Mutating an antibody Fv against a Blastopirellula STAS domain

The surface this antibody covers combines a largely hydrophobic helix face, a neighbouring strand and a loop bearing acidic side chains. It belongs to a STAS domain-containing protein from Blastopirellula, and the sequence shown may be just one domain of that protein. Every structure and outcome here is computed, and none comes from a binding measurement.

Target sequence: MNLETENQPLEVVLSVTGKTFINGVEALLDAHLRRLCSQERCARSVRIVAGEECRFDHVAEIFRVCRHWGVADISLAS

Starting antibody, heavy and light variable domains: VH: EVQLVESGGGLVQPGGSLRLSCAASGFTFSNSYIHWVRQAPGKGLEWVAYIYPKDGSTSYADSVKGRFTISADTSKNTAYLQMNSLRAEDTAVYYCARIIKFPGYPLMSAFLYWGQGTLVTVSS VL: DIQMTQSPSSLSASVGDRVTITCRASQSVGDYVAWYQQKPGKAPKLLIYSAFVRMSGVPSRFSGSRSGTDFTLTISSLQPEDFATYYCQQFYDSSRWTFGQGTKVEIK

This is the structural model for those sequences.
Amino acid sequence: MNLETENQPLEVVLSVTGKTFINGVEALLDAHLRRLCSQERCARSVRIVAGEECRFDHVAEIFRVCRHWGVADISLAS
Amino acid sequence: EVQLVESGGGLVQPGGSLRLSCAASGFTFSNSYIHWVRQAPGKGLEWVAYIYPKDGSTSYADSVKGRFTISADTSKNTAYLQMNSLRAEDTAVYYCARIIKFPGYPLMSAFLYWGQGTLVTVSS
Amino acid sequence: DIQMTQSPSSLSASVGDRVTITCRASQSVGDYVAWYQQKPGKAPKLLIYSAFVRMSGVPSRFSGSRSGTDFTLTISSLQPEDFATYYCQQFYDSSRWTFGQGTKVEIK
């Protein structure tokens, strides 16, 4: 049973190799957001955790995917 | 934690010279772009220069080219701004700043880390 | 040079107001615009990265948006600590970072 609340942001951790982790488990962000969101709206906030050694093209791709699925509240912890 | 501490500001006459220092800690100094950004009293922000200490790459705003020289000493984790031929319009608080930078696409970033600033006053 | 034209230069607002500040780039800069808050005697603080992305620790009442070369910072419900000067900045041209002239948000 999953008791996650919609008030907490979805935390996405980007590794230096370009992999994304959600709740400590490797996941494809595009597929994950597809299940959570519609293309018109996404109620969930997304918090991106990316250290400065993460490549820009991987960081930018996460921004693009979030925008594609209509995530209006995107934050970055670097 | 990232820290940047400016020093060397003061009162100087037009045509004079002054050297500012930016002492850095909490990050790999040699592999980070170190910038100077200034702000005239009551005015907005103006980018001045950067250095990449690892290879010595520099860039300067047109307003300071030929008068200002940025340099770095990696053994001291310190960047310097040598300011020559100072003019009244150079009067400002000078901030040392470091960008948030993701490798693979240089310098496409914003200024996340700032020092406290040091005031330079150029006045007769 | 890429010029960033910021408007208004100042505004007066009350706590709880929705505040909108606009910055227009003189040419296309993609999403590569940042927003800063500066309080008197302090260094600027980065609020918004890459037009839309709020920095961690910045309250969710701050948001950024883009329409073409027009960029907007919105404060959805102004708080007492939000009275400050706000700057936009383009970082598209990696050798010529330019800032808007600032918008001072004052208590009404």
């Amino acid at each position: 049973m999953n008791l996650e609340t919609e008030n907490q942001p979805l935390e996405v951790v980007l590794s230096v190799t370009g992999k994304t982790f959600i709740n400590g488990v490797e996941a494809l962000l595009d597929a994950h957001l597809r299940r959570l969101c519609s293309q018109e709206r996404c109620a969930r906030s997304v918090r991106i955790v990316a250290g400065e050694e993460c490549r820009f093209d991987h960081v930018a791709e996460i921004f693009r995917v979030c925008r594609h699925w209509g995530v209006a509240d995107i934050s970055l912890a670097s | 934690e990232v820290q940047l501490v400016e020093s060397g500001g003061g009162l100087v006459q037009p045509g004079g010279s002054l050297r500012l220092s930016c002492a850095a800690s909490g990050f790999t100094f040699s592999n980070s772009y170190i910038h100077w950004v200034r702000q005239a009293p009551g005015k907005g922000l103006e980018w001045v220069a950067y250095i990449y200490p690892k290879d010595g790459s520099t860039s300067y705003a047109d307003s300071v080219k030929g008068r200002f020289t940025i340099s770095a000493d990696t053994s001291k984790n310190t960047a310097y701004l040598q300011m020559n031929s100072l003019r009244a319009e150079d009067t400002a608080v000078y901030y040392c700043a470091r960008i948030i930078k993701f490798p693979g696409y240089p310098l496409m970033s914003a200024f996340l880390y700032w020092g406290q600033g040091t005031l330079v006053t150029v006045s007769s | 040079d890429i010029q960033m034209t910021q408007s208004p230069s100042s505004l007066s607002a009350s706590v709880g107001d929705r505040v909108t500040i606009t910055c227009r780039a003189s040419q296309s800069v993609g999403d590569y615009v940042a927003w800063y808050q500066q309080k008197p005697g302090k260094a600027p603080k980065l609020l918004i990265y890459s037009a839309f992305v709020r920095m961690s620790g910045v309250p969710s009442r701050f948001s950024g948006s883009r329409s073409g070369t027009d960029f907007t910072l919105t404060i959805s419900s102004l708080q007492p600590e939000d009275f400050a000067t706000y700057y936009c900045q383009q970082f598209y041209d990696s050798s010529r970072w330019t800032f808007g002239q600032g918008t001072k948000v004052e208590i009404k």

Antibody residues carry the prefix H: or L: for the heavy or light chain and are numbered sequentially along each. Target residues have no prefix.

In the starting model, CDR-H3 lies against the loop around Glu52 and reaches Phe56 and Val59 on the helix. CDR-L2 touches Phe63 and Arg67 and runs along the strand from Asp73 to Ala77. Each variant is compared with the parent sequence, meaning the best design so far, which at first is the starting antibody.

The H:F102E mutant should bind the target far less avidly than the parent sequence. H:Phe102, in CDR-H3, rests against Ala50, Glu52, Cys54, Phe56 and Val59, whereas the glutamate variant cannot be placed reliably on the target. A negative charge is probably unwelcome among nonpolar side chains and so close to Glu52.

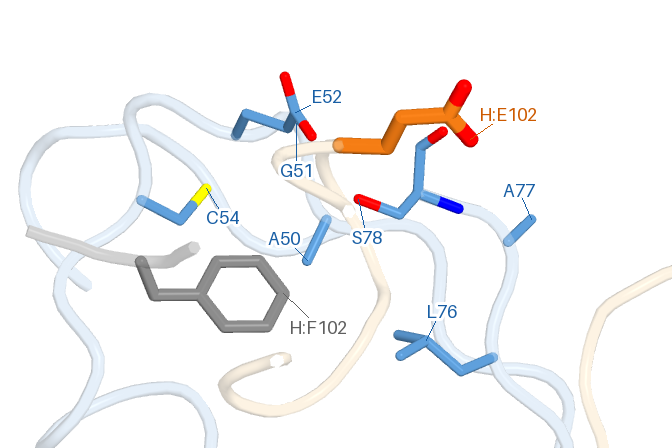
H:F102E superimposed on the parent pose near Glu52, Cys54 and Leu76, with the old side chain gray, the new one orange and target residues blue. The close-ups each come from a single predicted structure, whose polar contacts are dashed; a bond that most other predictions lack is treated as absent in the text.

The H:F102V variant shows much poorer predicted binding, and its position on the target is also uncertain. Valine keeps the site hydrophobic, but it is short and branches close to the backbone, so it may not reach Phe56 and Val59 as the ring does.

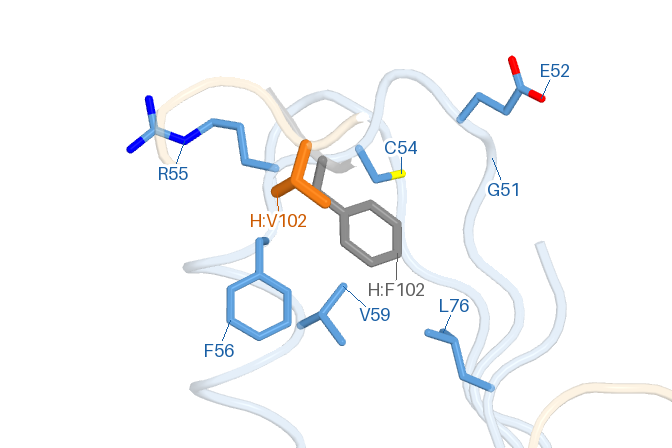
H:F102V with Cys54, Phe56 and Val59.

According to the prediction, L:R54I makes the antibody far worse at holding the target. L:Arg54, in CDR-L2, forms a salt bridge with Asp73 and lies against Ser75, while its backbone hydrogen-bonds to Ile74 and Leu76. Isoleucine has no charge to offer Asp73, and no dependable complex emerges.

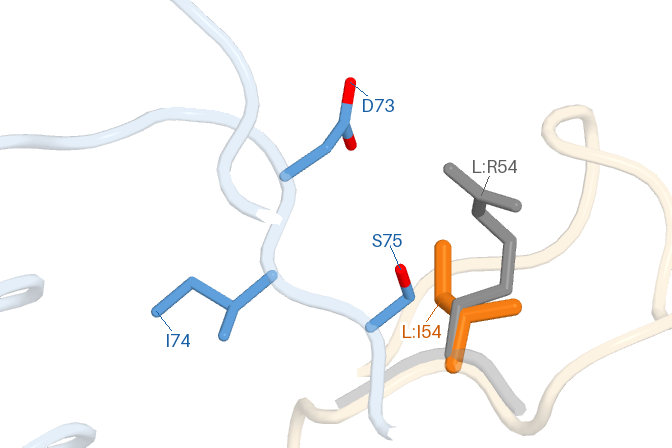
L:R54I with Asp73, Ile74 and Ser75.

Predicted affinity after L:R54H is sharply reduced, and the binding mode becomes unclear. Histidine is polar, but it is shorter than arginine and mostly uncharged at neutral pH, which probably makes it a weak partner for Asp73.

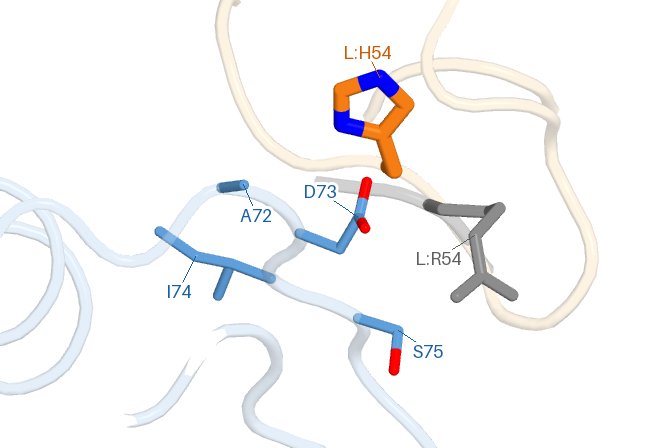
L:R54H beside the target stretch from Ala72 to Ser75.

The computed verdict on L:R54F is greatly reduced binding, with no trustworthy arrangement of the partners. Phenylalanine supplies bulk and could in principle make the same backbone hydrogen bonds, so the loss again points to the missing charge.

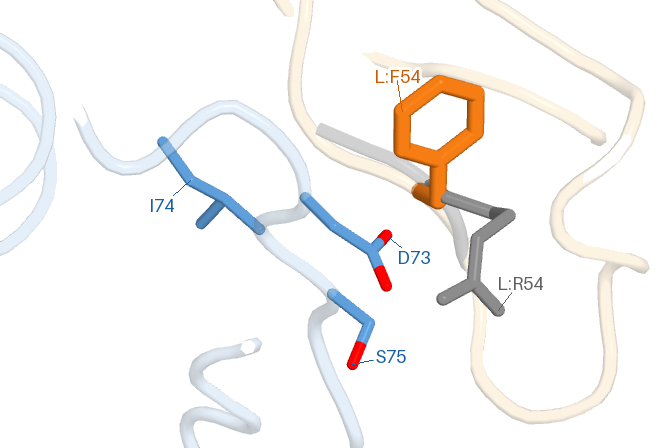
L:R54F superimposed on the parent pose, with Asp73, Ile74 and Ser75.

Set against the parent sequence, L:F52L is predicted to bind far worse. L:Phe52, also in CDR-L2, lies against Arg67, and with leucine the model no longer settles on a placement. An aromatic face can stack on arginine and attract its charge, which a branched aliphatic side chain cannot do nearly as well.

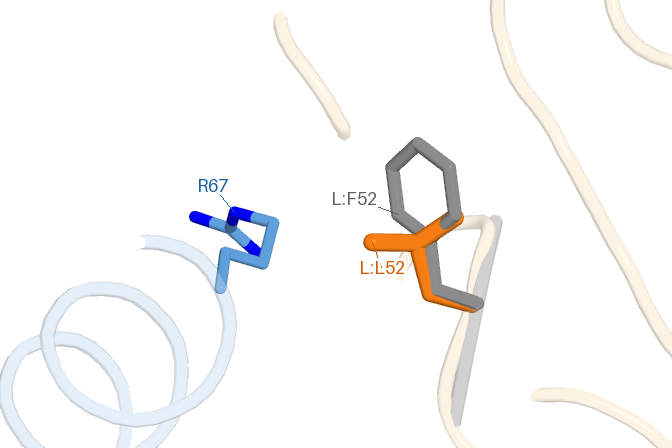
L:F52L with Arg67.

The H:Y105R mutant should bind more avidly than the parent sequence. Tyrosine and arginine at this CDR-H3 position both lie against Phe56, so the contacts alone do not explain the gain. Arginine may form a cation–π interaction with the ring, or its charge may suit the acidic residues in this region. H:Y105R is carried forward into the parent sequence.

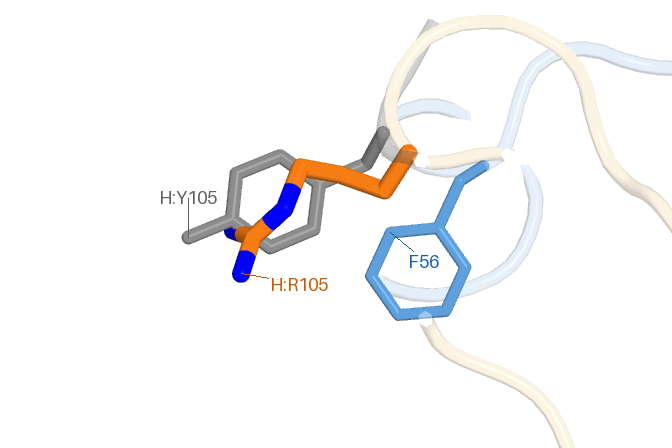
H:Y105R with Phe56.

The L:V53T variant shows far poorer modelled binding. L:Val53 sits in CDR-L2 where the target's helix and strand meet, touching Phe63, Ile74, Ser75 and Leu76. Threonine has nearly the same shape, yet it yields no credible complex. The likely cost is placing a hydroxyl group in mostly nonpolar surroundings.

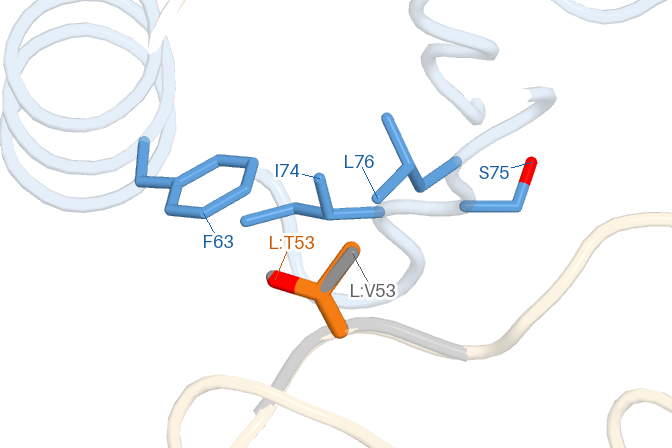
L:V53T superimposed on the parent pose, with Phe63, Ile74, Ser75 and Leu76.

According to the prediction, H:F102M makes the antibody better at holding the target. In the current parent, H:Phe102 touches Glu52, Phe56 and Val59, and methionine keeps the hydrophobic pair while letting go of Glu52. Nearby, H:Lys101 gains a salt bridge with Glu53, and H:Met108 comes to rest on Phe56.

Methionine is uncharged, unlike glutamate, and longer than valine. Its flexibility may let it fill the site while the rest of the loop adjusts. The parent sequence now carries H:Y105R + H:F102M.

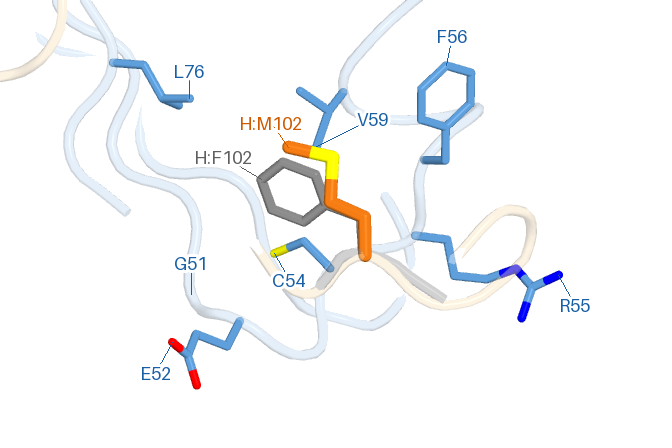
H:F102M with Glu52, Cys54, Phe56 and Val59.

Expected affinity after H:R105Y, a return to the starting residue, is greatly reduced. The contact of H:Arg105 with Phe56 gives way to an uncertain complex. Because this variant is simply the starting antibody with H:F102M, the result suggests that methionine's benefit depends on having arginine at H:105.

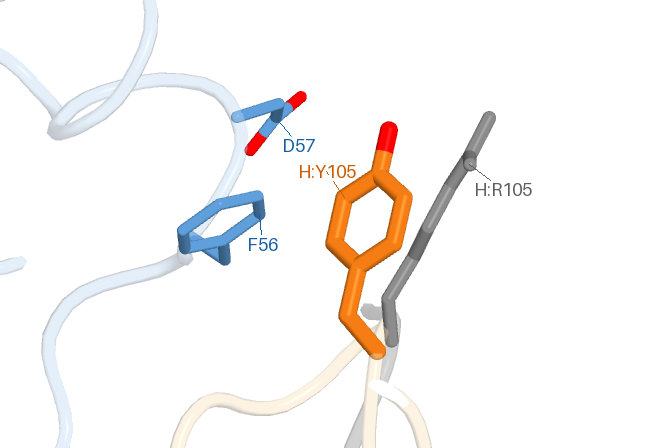
H:R105Y with Phe56 and Asp57.

The computed verdict on L:R54Y is much weaker binding, without a well-defined position on the target. Tyrosine can donate a hydrogen bond but cannot reproduce the salt bridge from L:Arg54 to Asp73. Like the earlier substitutions here, it suggests that this site needs a long, positively charged side chain.

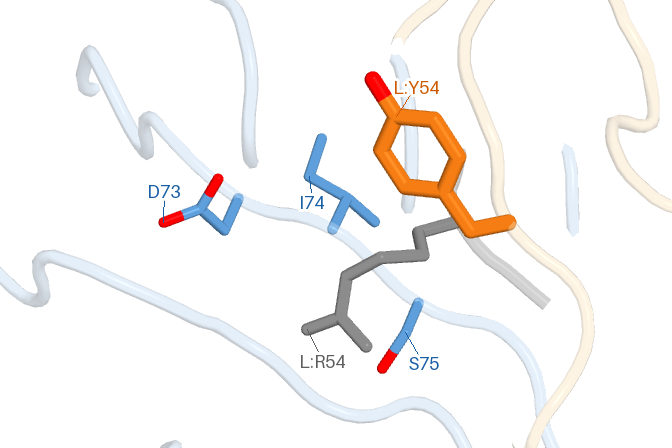
L:R54Y with Asp73, Ile74 and Ser75.

Compared with the parent sequence, H:R98Q is predicted to bind far worse. H:Arg98, at the base of CDR-H3, forms a salt bridge with Glu52. Glutamine is polar but shorter and neutral, and the loss of that pairing may be why the model cannot place this variant with confidence.

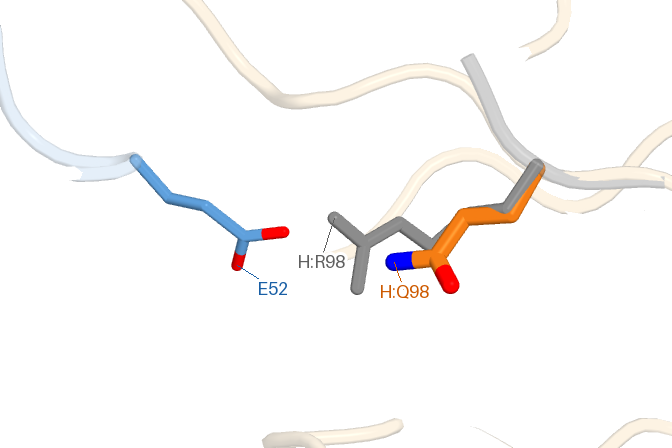
H:R98Q superimposed on the parent pose, with Glu52.

The H:K101F mutant should bind much less avidly than the parent sequence. H:Lys101, in CDR-H3, lies along Glu52 and pairs its charge with Glu53, while the phenylalanine variant has no reliable binding mode. A nonpolar ring is probably a poor replacement for a cation beside these carboxylates.

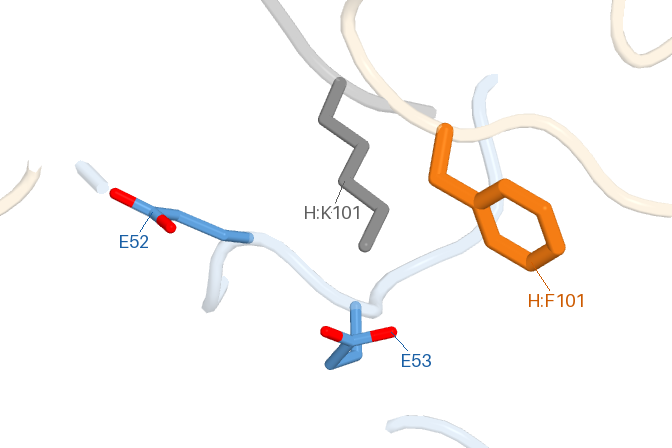
H:K101F with Glu52 and Glu53.

The L:Y32N variant shows far poorer predicted binding. L:Tyr32, in CDR-L1, meets Phe56 from the light-chain side, and with asparagine the complex is poorly determined. The small amide presumably cannot supply the broad surface that an aromatic ring offers Phe56.

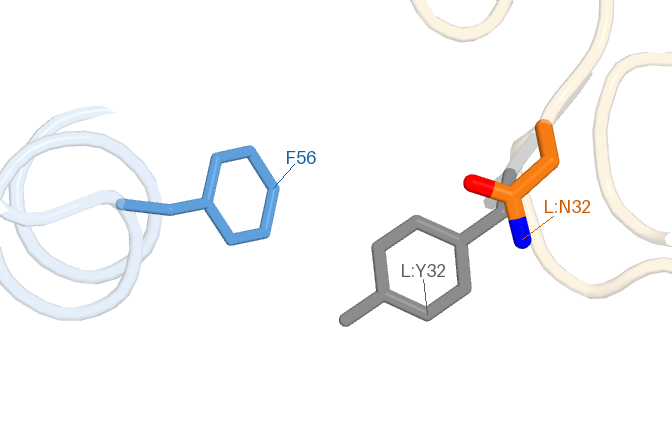
L:Y32N with Phe56.

According to the prediction, H:R105I makes the antibody much worse at holding the target. Arginine lies against Phe56, but isoleucine keeps no consistent contact with the target. The framework residue L:Tyr49 now touches Phe56, evidently without making up the loss. Since both tyrosine and isoleucine fall short here, arginine's charge, perhaps together with its reach, seems to matter more than hydrophobicity.

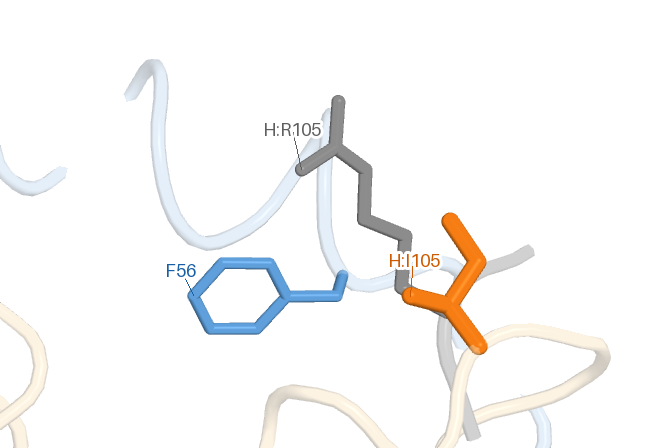
H:R105I with Phe56.

Predicted affinity after H:P103V is improved. H:Pro103, in CDR-H3, touches Glu53 and Arg55 and makes a backbone hydrogen bond with Phe56. Valine keeps all of these and adds a backbone hydrogen bond with Cys54. Proline has no amide hydrogen to donate, so replacing it probably frees the main chain to make this bond. H:P103V joins the parent sequence.

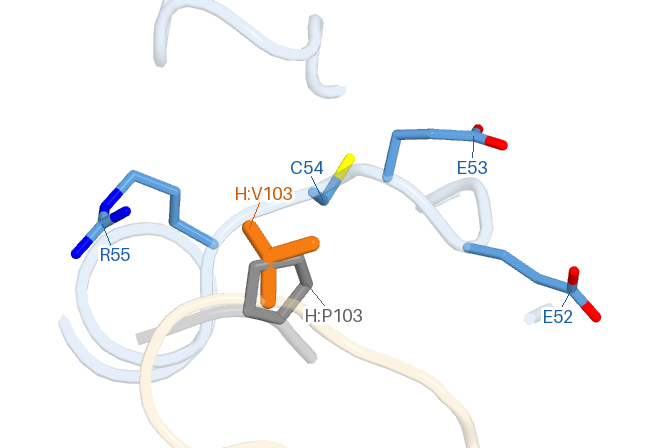
H:P103V with Glu53, Cys54 and Arg55.

The computed verdict on H:V103R is essentially unchanged binding. Arginine touches Glu53 and Arg55 just as valine does, and the backbone hydrogen bonds with Cys54 and Phe56 remain. Such different side chains performing alike supports the idea that the advantage over proline lies in the backbone. The parent sequence keeps valine.

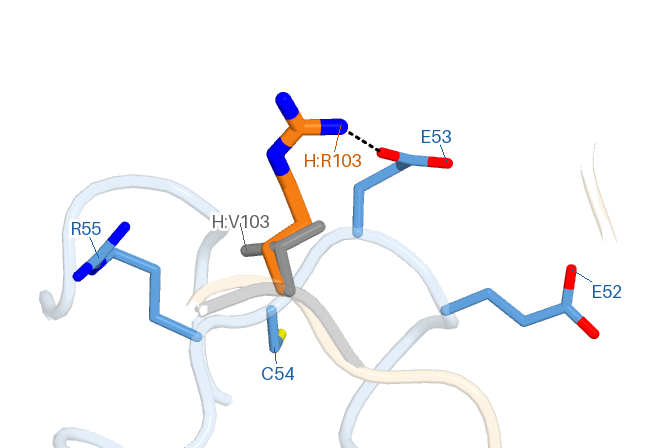
H:V103R with Glu53, Cys54 and Arg55.

The best design overall is H:F102M + H:P103V + H:Y105R, with the light chain unaltered. It is predicted to bind far better than the starting antibody, and its interface is modelled with confidence.

Final sequence: VH: EVQLVESGGGLVQPGGSLRLSCAASGFTFSNSYIHWVRQAPGKGLEWVAYIYPKDGSTSYADSVKGRFTISADTSKNTAYLQMNSLRAEDTAVYYCARIIKMVGRPLMSAFLYWGQGTLVTVSS VL: DIQMTQSPSSLSASVGDRVTITCRASQSVGDYVAWYQQKPGKAPKLLIYSAFVRMSGVPSRFSGSRSGTDFTLTISSLQPEDFATYYCQQFYDSSRWTFGQGTKVEIK

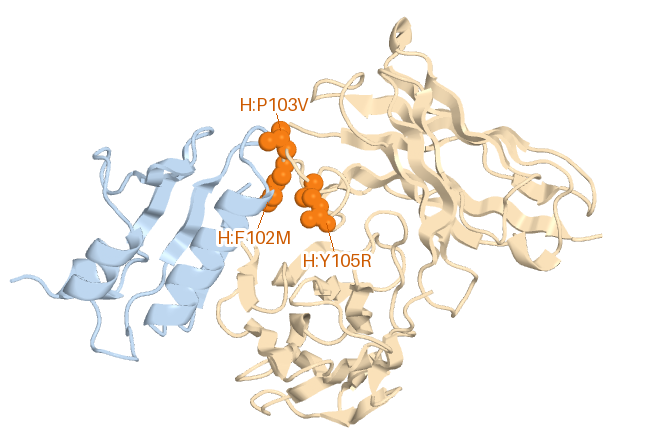
The whole final complex, with the target pale blue, the antibody pale orange and the side chains that differ from the start as orange spheres.

On the target's helix, the predictions favor surrounding Phe56 with a long hydrophobic side chain at H:102 that also reaches Val59, an arginine at H:105 and an aromatic ring at L:32. Methionine is preferred at H:102, but only alongside H:Arg105. Farther along, they favor an aromatic residue at L:52 against Arg67 and a nonpolar one at L:53 between Phe63 and the strand.

At the target's acidic residues, they favor positive charge: L:Arg54 for Asp73, H:Arg98 for Glu52, and H:Lys101 beside Glu52 and Glu53, although the lysine retains only its Glu52 contact in the final model. Main-chain pairing completes the interface, with CDR-L2 bonding to Ile74 and Leu76 and H:103 to Cys54 and Phe56. That last position appears to need a backbone amide hydrogen more than any particular side chain.

The changes to avoid, by these predictions, are neutralizing the basic residues, putting charge or a short side chain at H:102, keeping proline at H:103, adding a hydroxyl at L:53, and trading the rings at L:32 or L:52 for smaller groups.